Shaping a minibinder against a Cytophagales DUF3828 domain-containing protein

Target: MITSRLIPILLFFTLSCQTKPKQETQTASAAETVDSTASLAKRPGPDTPRSAADRLVRALYFEHNKTENPMREVKDRALVDQFFVKSTGDLIWNDAKATQGKINRSKINLLYNEPDASIKKTWVLPAVIGGSKAIVYVTFENKSKPEEMKVTMQQVAGRWRIADIQYPNGKSLTQLLN

Starting binder, 71 residues: SFEEEVFRALVDAADMIGPDAEVDPDEFIDWFGLVKGYDPEDPKFRKRMRRIAERNEERFRRERAARRAAQ

Co-folded model of the target and the binder:
């Protein structure tokens, strides 16, 4: 019996989107000299605003249908390109189309590099942005053990894309698929 | 239709999260846009999605209640 003991951990959907909360502040940052390693080394604070970078990652981890996630059932190259830089997208696509791919996606959820049954309480933090690069941390519980992933991102033609995912064990998505 | 596709996806997303959980509309819109090949930052797309959600709010509640009753 599946219990409804999952605590509602999402934002409340109490008509908050009917007003125009932030109509203008989303212009690209005037980050003329903030494309620095020091900016990327910081962690997000409680007041760090959402950005297009972490929204992209949150959309990737908003998994409700395997056939519509580029990391689960790789059927649509355009979908892969919506989320990943070209070089990473090539690795994902080529592995999925290979006769003997490196990842058994029926057993491993590549979003986490863990079996589905191990994964609970996924949380996507606000991005840490340094100019055209960003880091998004994603936390989850792996059989009750707290884990953290580091998603690295690049801005390509005005759009954020994922370059790599570093899993808790120190390996990354691009290392696994090479 | 597009509106029916959006409604179905929203109900499916809510079911995935859980019977007592609520879907963050901005997260749903971002996901749907990216998965279906829209620009989630396009204000016309976001406005269209919000209008669809508003038009179907009571229908959504009824569908969620019906699915909870069937569990």
């Amino acid at each position: 019996m599946i219990t409804s003991r999952l605590i509602p951990i999402l934002l409340f959907f109490t008509l908050s989107c009917q007003t125009k909360p932030k109509q203008e502040t989303q212009t690209a940052s005037a980050a003329e000299t903030v494309d620095s390693t020091a900016s990327l080394a910081k962690r997000p604070g409680p007041d760090t605003p959402r950005s297009a970078a972490d929204r992209l990652v949150r959309a990737l981890y908003f998994e409700h249908n395997k056939t519509e996630n580029p990391m689960r059932e790789v059927k649509d190259r355009a979908l892969v390109d919506q989320f990943f830089v070209k070089s990473t997208g090539d690795l994902i696509w080529n592995d999925a189309k290979a006769t003997q791919g490196k990842i058994n996606r029926s057993k491993i959820n590549l979003l986490y590099n863990e079996p589905d049954a191990s994964i609970k309480k996924t949380w996507v933090l606000p991005a840490v942005i340094g100019g055209s690069k960003a880091i998004v941390y994603v936390t989850f519980e792996n059989k009750s053990k707290p884990e953290e992933m580091k998603v690295t991102m690049q801005q390509v033609a005005g759009r954020w894309r994922i370059a790599d995912i570093q899993y808790p064990n120190g390996k990354s998505l691009t290392q696994l698929l090479n | 239709s597009f509106e029916e596709e959006v409604f179905r996806a929203l109900v499916d997303a809510a079911d995935m999260i859980g019977p007592d959980a609520e879907v963050d509309p901005d997260e749903f819109i971002d996901w749907f846009g990216l998965v279906k090949g829209y620009d989630p930052e396009d204000p016309k797309f976001r406005k269209r999605m919000r209008r669809i959600a508003e038009r179907n709010e009571e229908r959504f509640r009824r569908e969620r209640a019906a699915r909870r009753a069937a569990q």

The site is a largely helical patch of the target, where nonpolar L56, A59, F62 and F83 lie among charged R55, R58, E63 and R159. The binder meets it with its first two helices and nearby loops. All structures and outcomes here are computed, and only experiments could confirm them. Each variant edits the working design, meaning the best binder so far.

What's the verdict on P25A/E41F? Binder P25, in helix 2, rests on target F13, and loop residue E41 forms a salt bridge with target R55. Unfavourable, with weaker predicted binding. No reliable pose emerges, so losing the rigid proline or the charge pair are only possible causes.

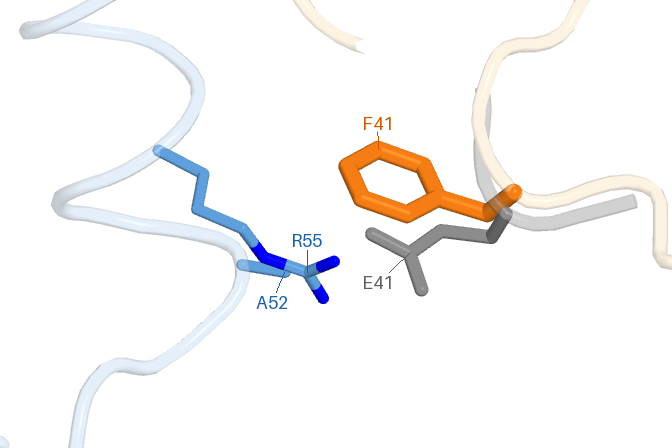
E41F laid onto the earlier pose near target A52 and R55, with the old side chain gray, the new orange and target residues blue. Throughout, dashed lines are the polar contacts of just the one model drawn; the text goes by what most predictions agree on, which may be fewer bonds.

Does P25V/V35L leave binding better or worse? It replaces the same proline and helix 2's V35, which touches target E68. Worse, by prediction, and the binder's placement is uncertain. Proline loss is common to both variants so far, but neither isolates it.

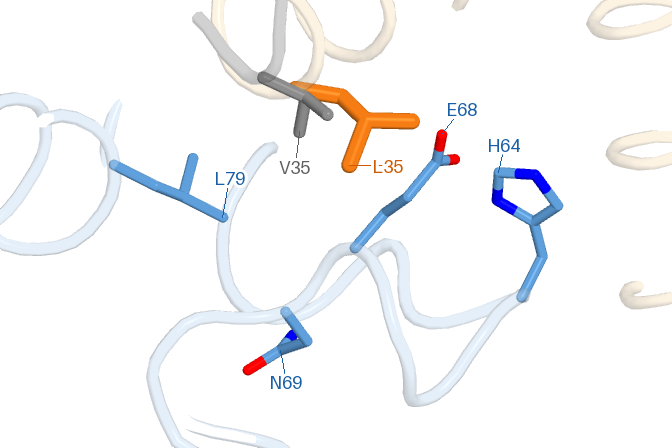
V35L laid onto the earlier pose near target H64, E68, N69 and L79.

Is A21E/A53M a downgrade? Neither alanine, in a loop and helix 3 respectively, holds a steady target contact. No, it is a predicted upgrade, and both edits are kept. The pose shifts, yet neither new residue steadily touches the target, so contacts do not explain the gain.

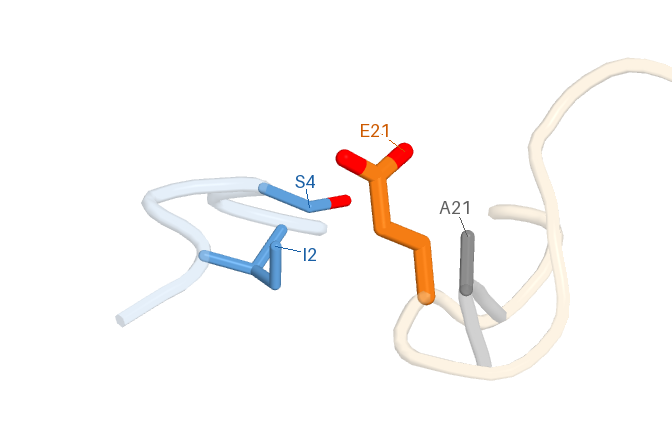
A21E near target I2 and S4, with the old binder laid onto the new pose.

How does A9S/A13F/F60Y affect binding? In helix 1, A9 grazes target H64 and A13 lies against target F62, while helix 3's F60 has no lasting contact. Predicted binding suffers. Without a dependable pose, the cost cannot be assigned to any one edit.

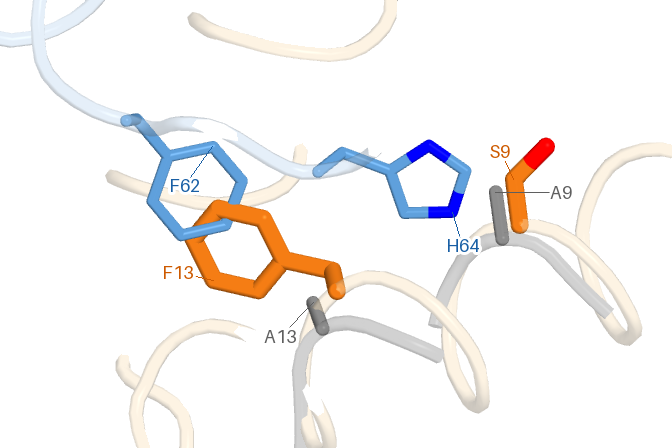
A13F and A9S laid onto the earlier pose near target F62 and H64.

What happens when the binder carries D12Y/F28M? D12 in helix 1 touches target H64, and F28 in helix 2 meets target F62. Binding is expected to deteriorate sharply, and no clear pose results. A bulky ring replacing an acid, or a flexible chain replacing a ring, could each disturb the fit.

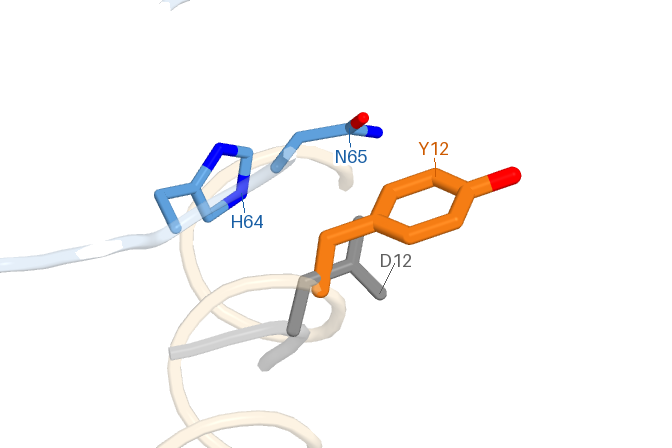
D12Y laid onto the earlier pose near target H64 and N65.

Does E5K/A9S/E54R bind less well than the working design? Binder E5 in helix 1 and E54 in helix 3 lack steady target contacts, and A9 brushes target H64. Yes, far less well in the prediction, with no settled pose. Two charge reversals make the binder more positive, which may suit this arginine-rich site poorly.

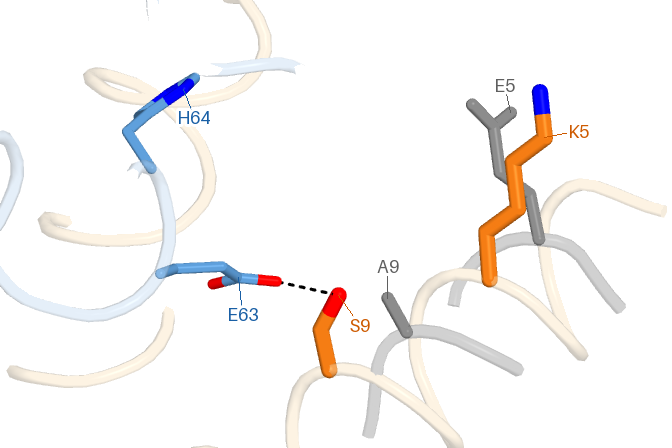
A9S and E5K with target E63 and H64.

What's the verdict on E21T/W31S? Binder E21 has no steady partner, while W31 in helix 2 covers target A59, F62 and H64 and hydrogen-bonds to that phenylalanine's backbone. Unfavourable, with much weaker predicted binding. The pose is unresolved, but serine is probably too small to replace the indole's broad surface.

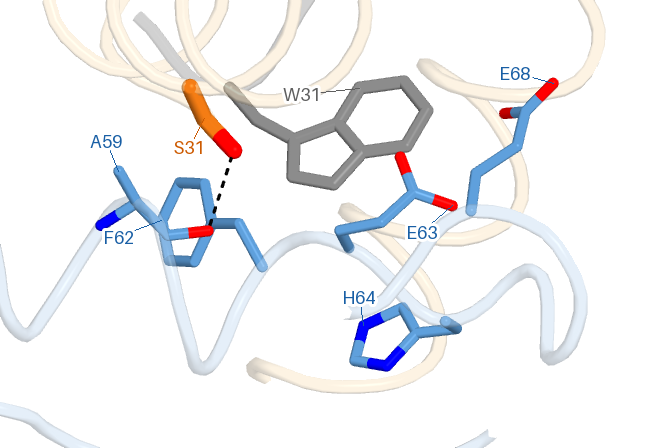
W31S with target A59, F62, E63 and H64.

Does D12E/E41Y leave binding better or worse? Binder D12 sits against target H64, and E41 pairs with target R55. Far better, as modelled, and this becomes the working design. E12 now hydrogen-bonds to target H64, while Y41 leans on target R159 and hydrogen-bonds to the backbone of target W160. The pose shifts, bringing binder D26 and E27 against target R55 and letting the G33 backbone bond to target Q82.

Glutamate's extra reach and tyrosine's hydroxyl may both help. The earlier phenylalanine at 41 lacks that hydroxyl, though it also comes paired with P25A.

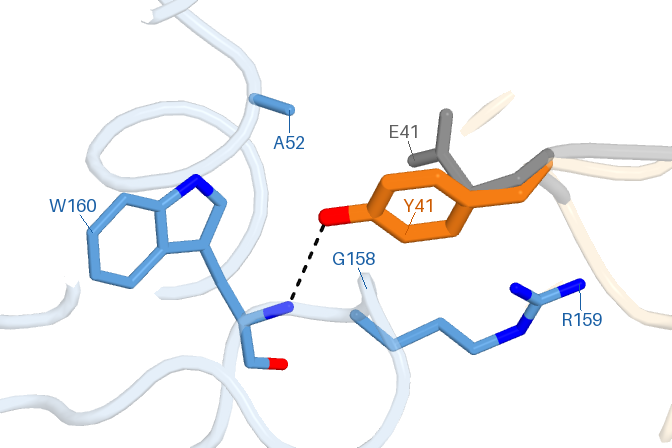
E41Y near target A52, G158, R159 and W160, with the old binder laid onto the new pose.

Should M16T/P25L/Y38M count as a downgrade? M16 in helix 1 touches target F62 and H64, P25 now has no steady partner, and loop residue Y38 makes a backbone hydrogen bond to target Q82. Yes, a large predicted downgrade, with no trustworthy pose. One possible cause is that threonine is shorter than methionine and less suited to a helix.

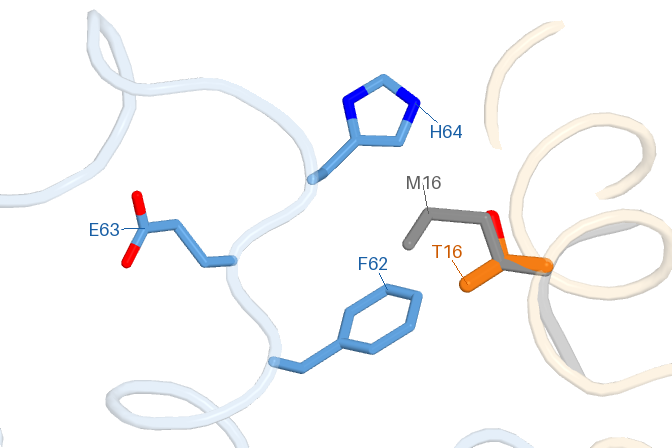
M16T laid onto the earlier pose near target F62, E63 and H64.

What is the effect of E21V/P25N/W31Y? Binder E21 now touches target F13, P25 remains without a partner, and W31 spans target A59, F62 and H64. Computed binding suffers greatly, and the binder cannot be placed reliably. Even another aromatic may not fill tryptophan's space, although the accompanying edits cloud that reading.

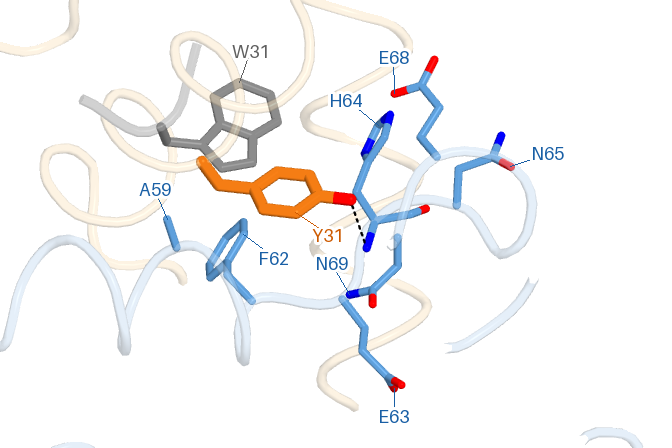
W31Y with target A59, F62, E63 and H64.

What happens to binding with P25V/L34E? Binder P25 lacks a steady contact, but L34 in helix 2 nestles among target L56, Q82 and F83, its backbone bonding to the glutamine. Binding is predicted to fall steeply. No firm pose is available, but burying a charge in this largely nonpolar spot is probably costly.

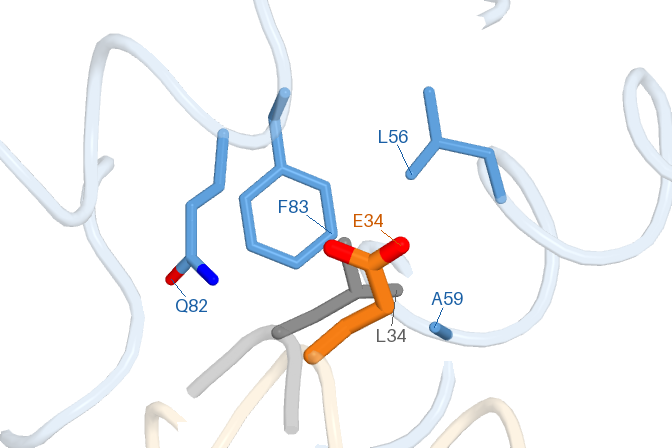
L34E with target L56, A59, Q82 and F83.

Does A13F/G33A/V35I bind less well than the working design? Binder A13 touches target F62, while in helix 2 the G33 backbone bonds to target Q82 and V35 meets target E68. No, it is predicted to bind better, and all three edits carry forward. F13 and A33 keep those partners, and I35 now lies against target E63 and F83. In the shifted pose, binder I17 reaches target F62, and E12 and E21 form salt bridges with target K66 and R58 respectively. Binder E12 and M16 stop packing against target H64, as does D30 against target R55.

Added nonpolar surface and a helix steadied by alanine are plausible reasons. A13F also appears in an earlier losing variant, so its own worth is unsettled.

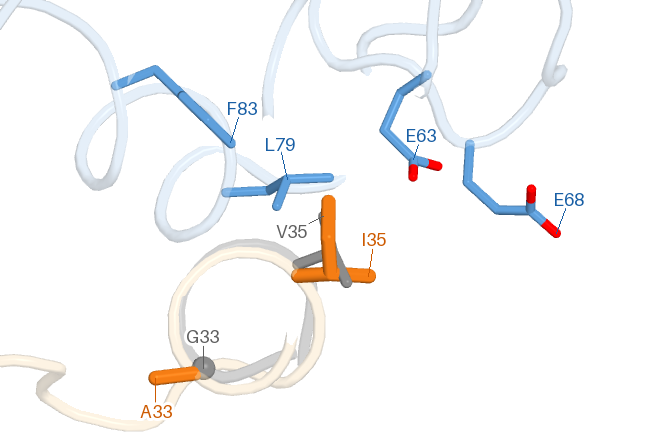
V35I and G33A with target E63, E68, L79 and F83.

What's the verdict on E21A/L34V? Binder E21 pairs with target R58, and L34 fits against target L56, Q82 and F83. Unfavourable, with weaker modelled binding. A21 loses the salt bridge, and V34 keeps target L56 and F83 but loses Q82. Binder D30 settles back against target R55, apparently too little to offset those losses.

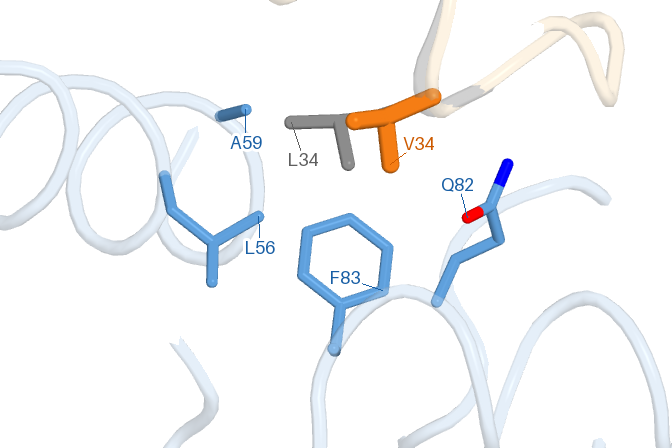
L34V with target L56, A59, Q82 and F83.

Is binding better or worse with A33Q/I35K? The binder's A33 backbone bonds to target Q82, and I35 contacts target E63 and F83. Far worse, by prediction. K35 gains a salt bridge with target E63 but leaves F83, and binder positions 33 and 34 both lose their bonds to target Q82. The new charge pair seems a poor trade for that close fit.

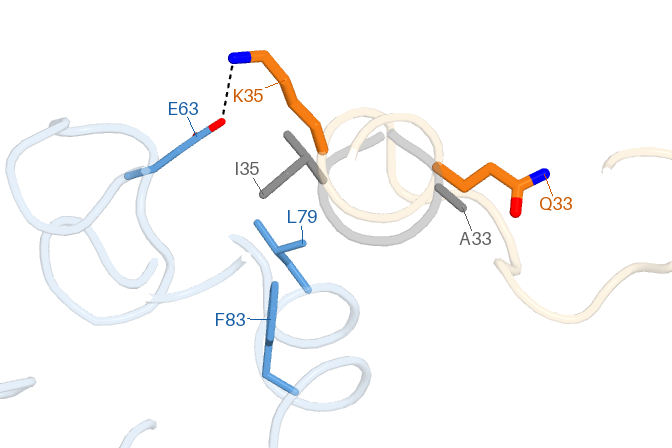
I35K and A33Q with target E63, L79 and F83.

Is A33Y/Y41A a step down? Binder A33 bonds to target Q82, and Y41 engages target R159 and W160. Yes, a large one in the prediction. Y33 only skims target Q82, and A41 makes no steady contact. Binder L34 and Y38 lose their bonds to target Q82, and D39 its salt bridge with target R159. Bulk at 33, the missing ring at 41, or both may unseat this end of the binder.

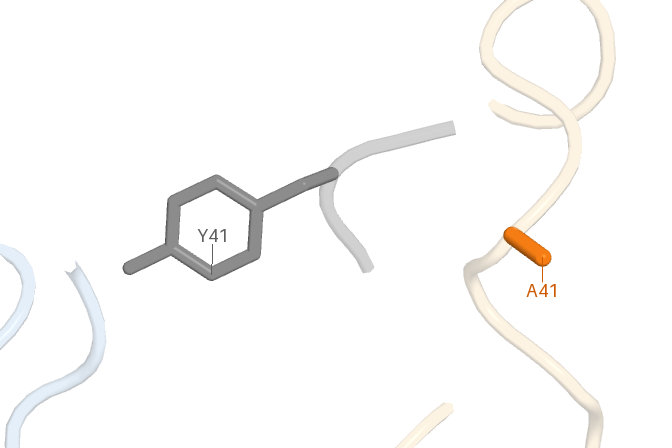
Y41A, with the old binder laid onto the new pose and no target residue close enough to draw.

The best design overall carries D12E/A13F/A21E/G33A/V35I/E41Y/A53M. It has a confidently modelled interface and is predicted to bind far better than the start.

Final binder: SFEEEVFRALVEFADMIGPDEEVDPDEFIDWFALIKGYDPYDPKFRKRMRRIMERNEERFRRERAARRAAQ

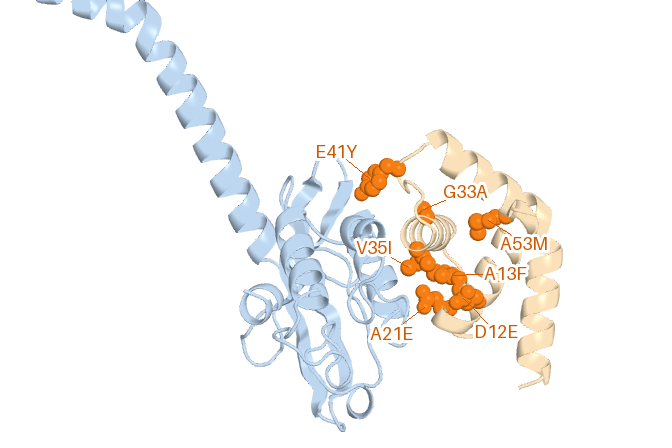
The final complex, with the target pale blue, the binder pale orange and side chains that differ from the start as orange spheres.

The predictions favour a nonpolar centre, although edits always come in groups, so each position's preference is an inference. Binder F13, M16 and I17 gather around target F62. Tryptophan at 31 covers target A59 and hydrogen-bonds to E63, leucine at 34 fits target L56 and F83, and isoleucine at 35 shares that phenylalanine. A small residue at 33 appears to let the backbone approach target Q82, and tyrosine at 41 ties the loop to target R159 and W160.

Around that centre they favour acids, with binder E12 facing target K66, E21 and E27 facing target R58, D30 facing target R55, and D39 facing target R159. They argue against replacing binder P25 or W31, shortening M16, L34 or Y41, putting charge at 34 or 35, adding a large side chain at 33, and turning the binder's acids into bases.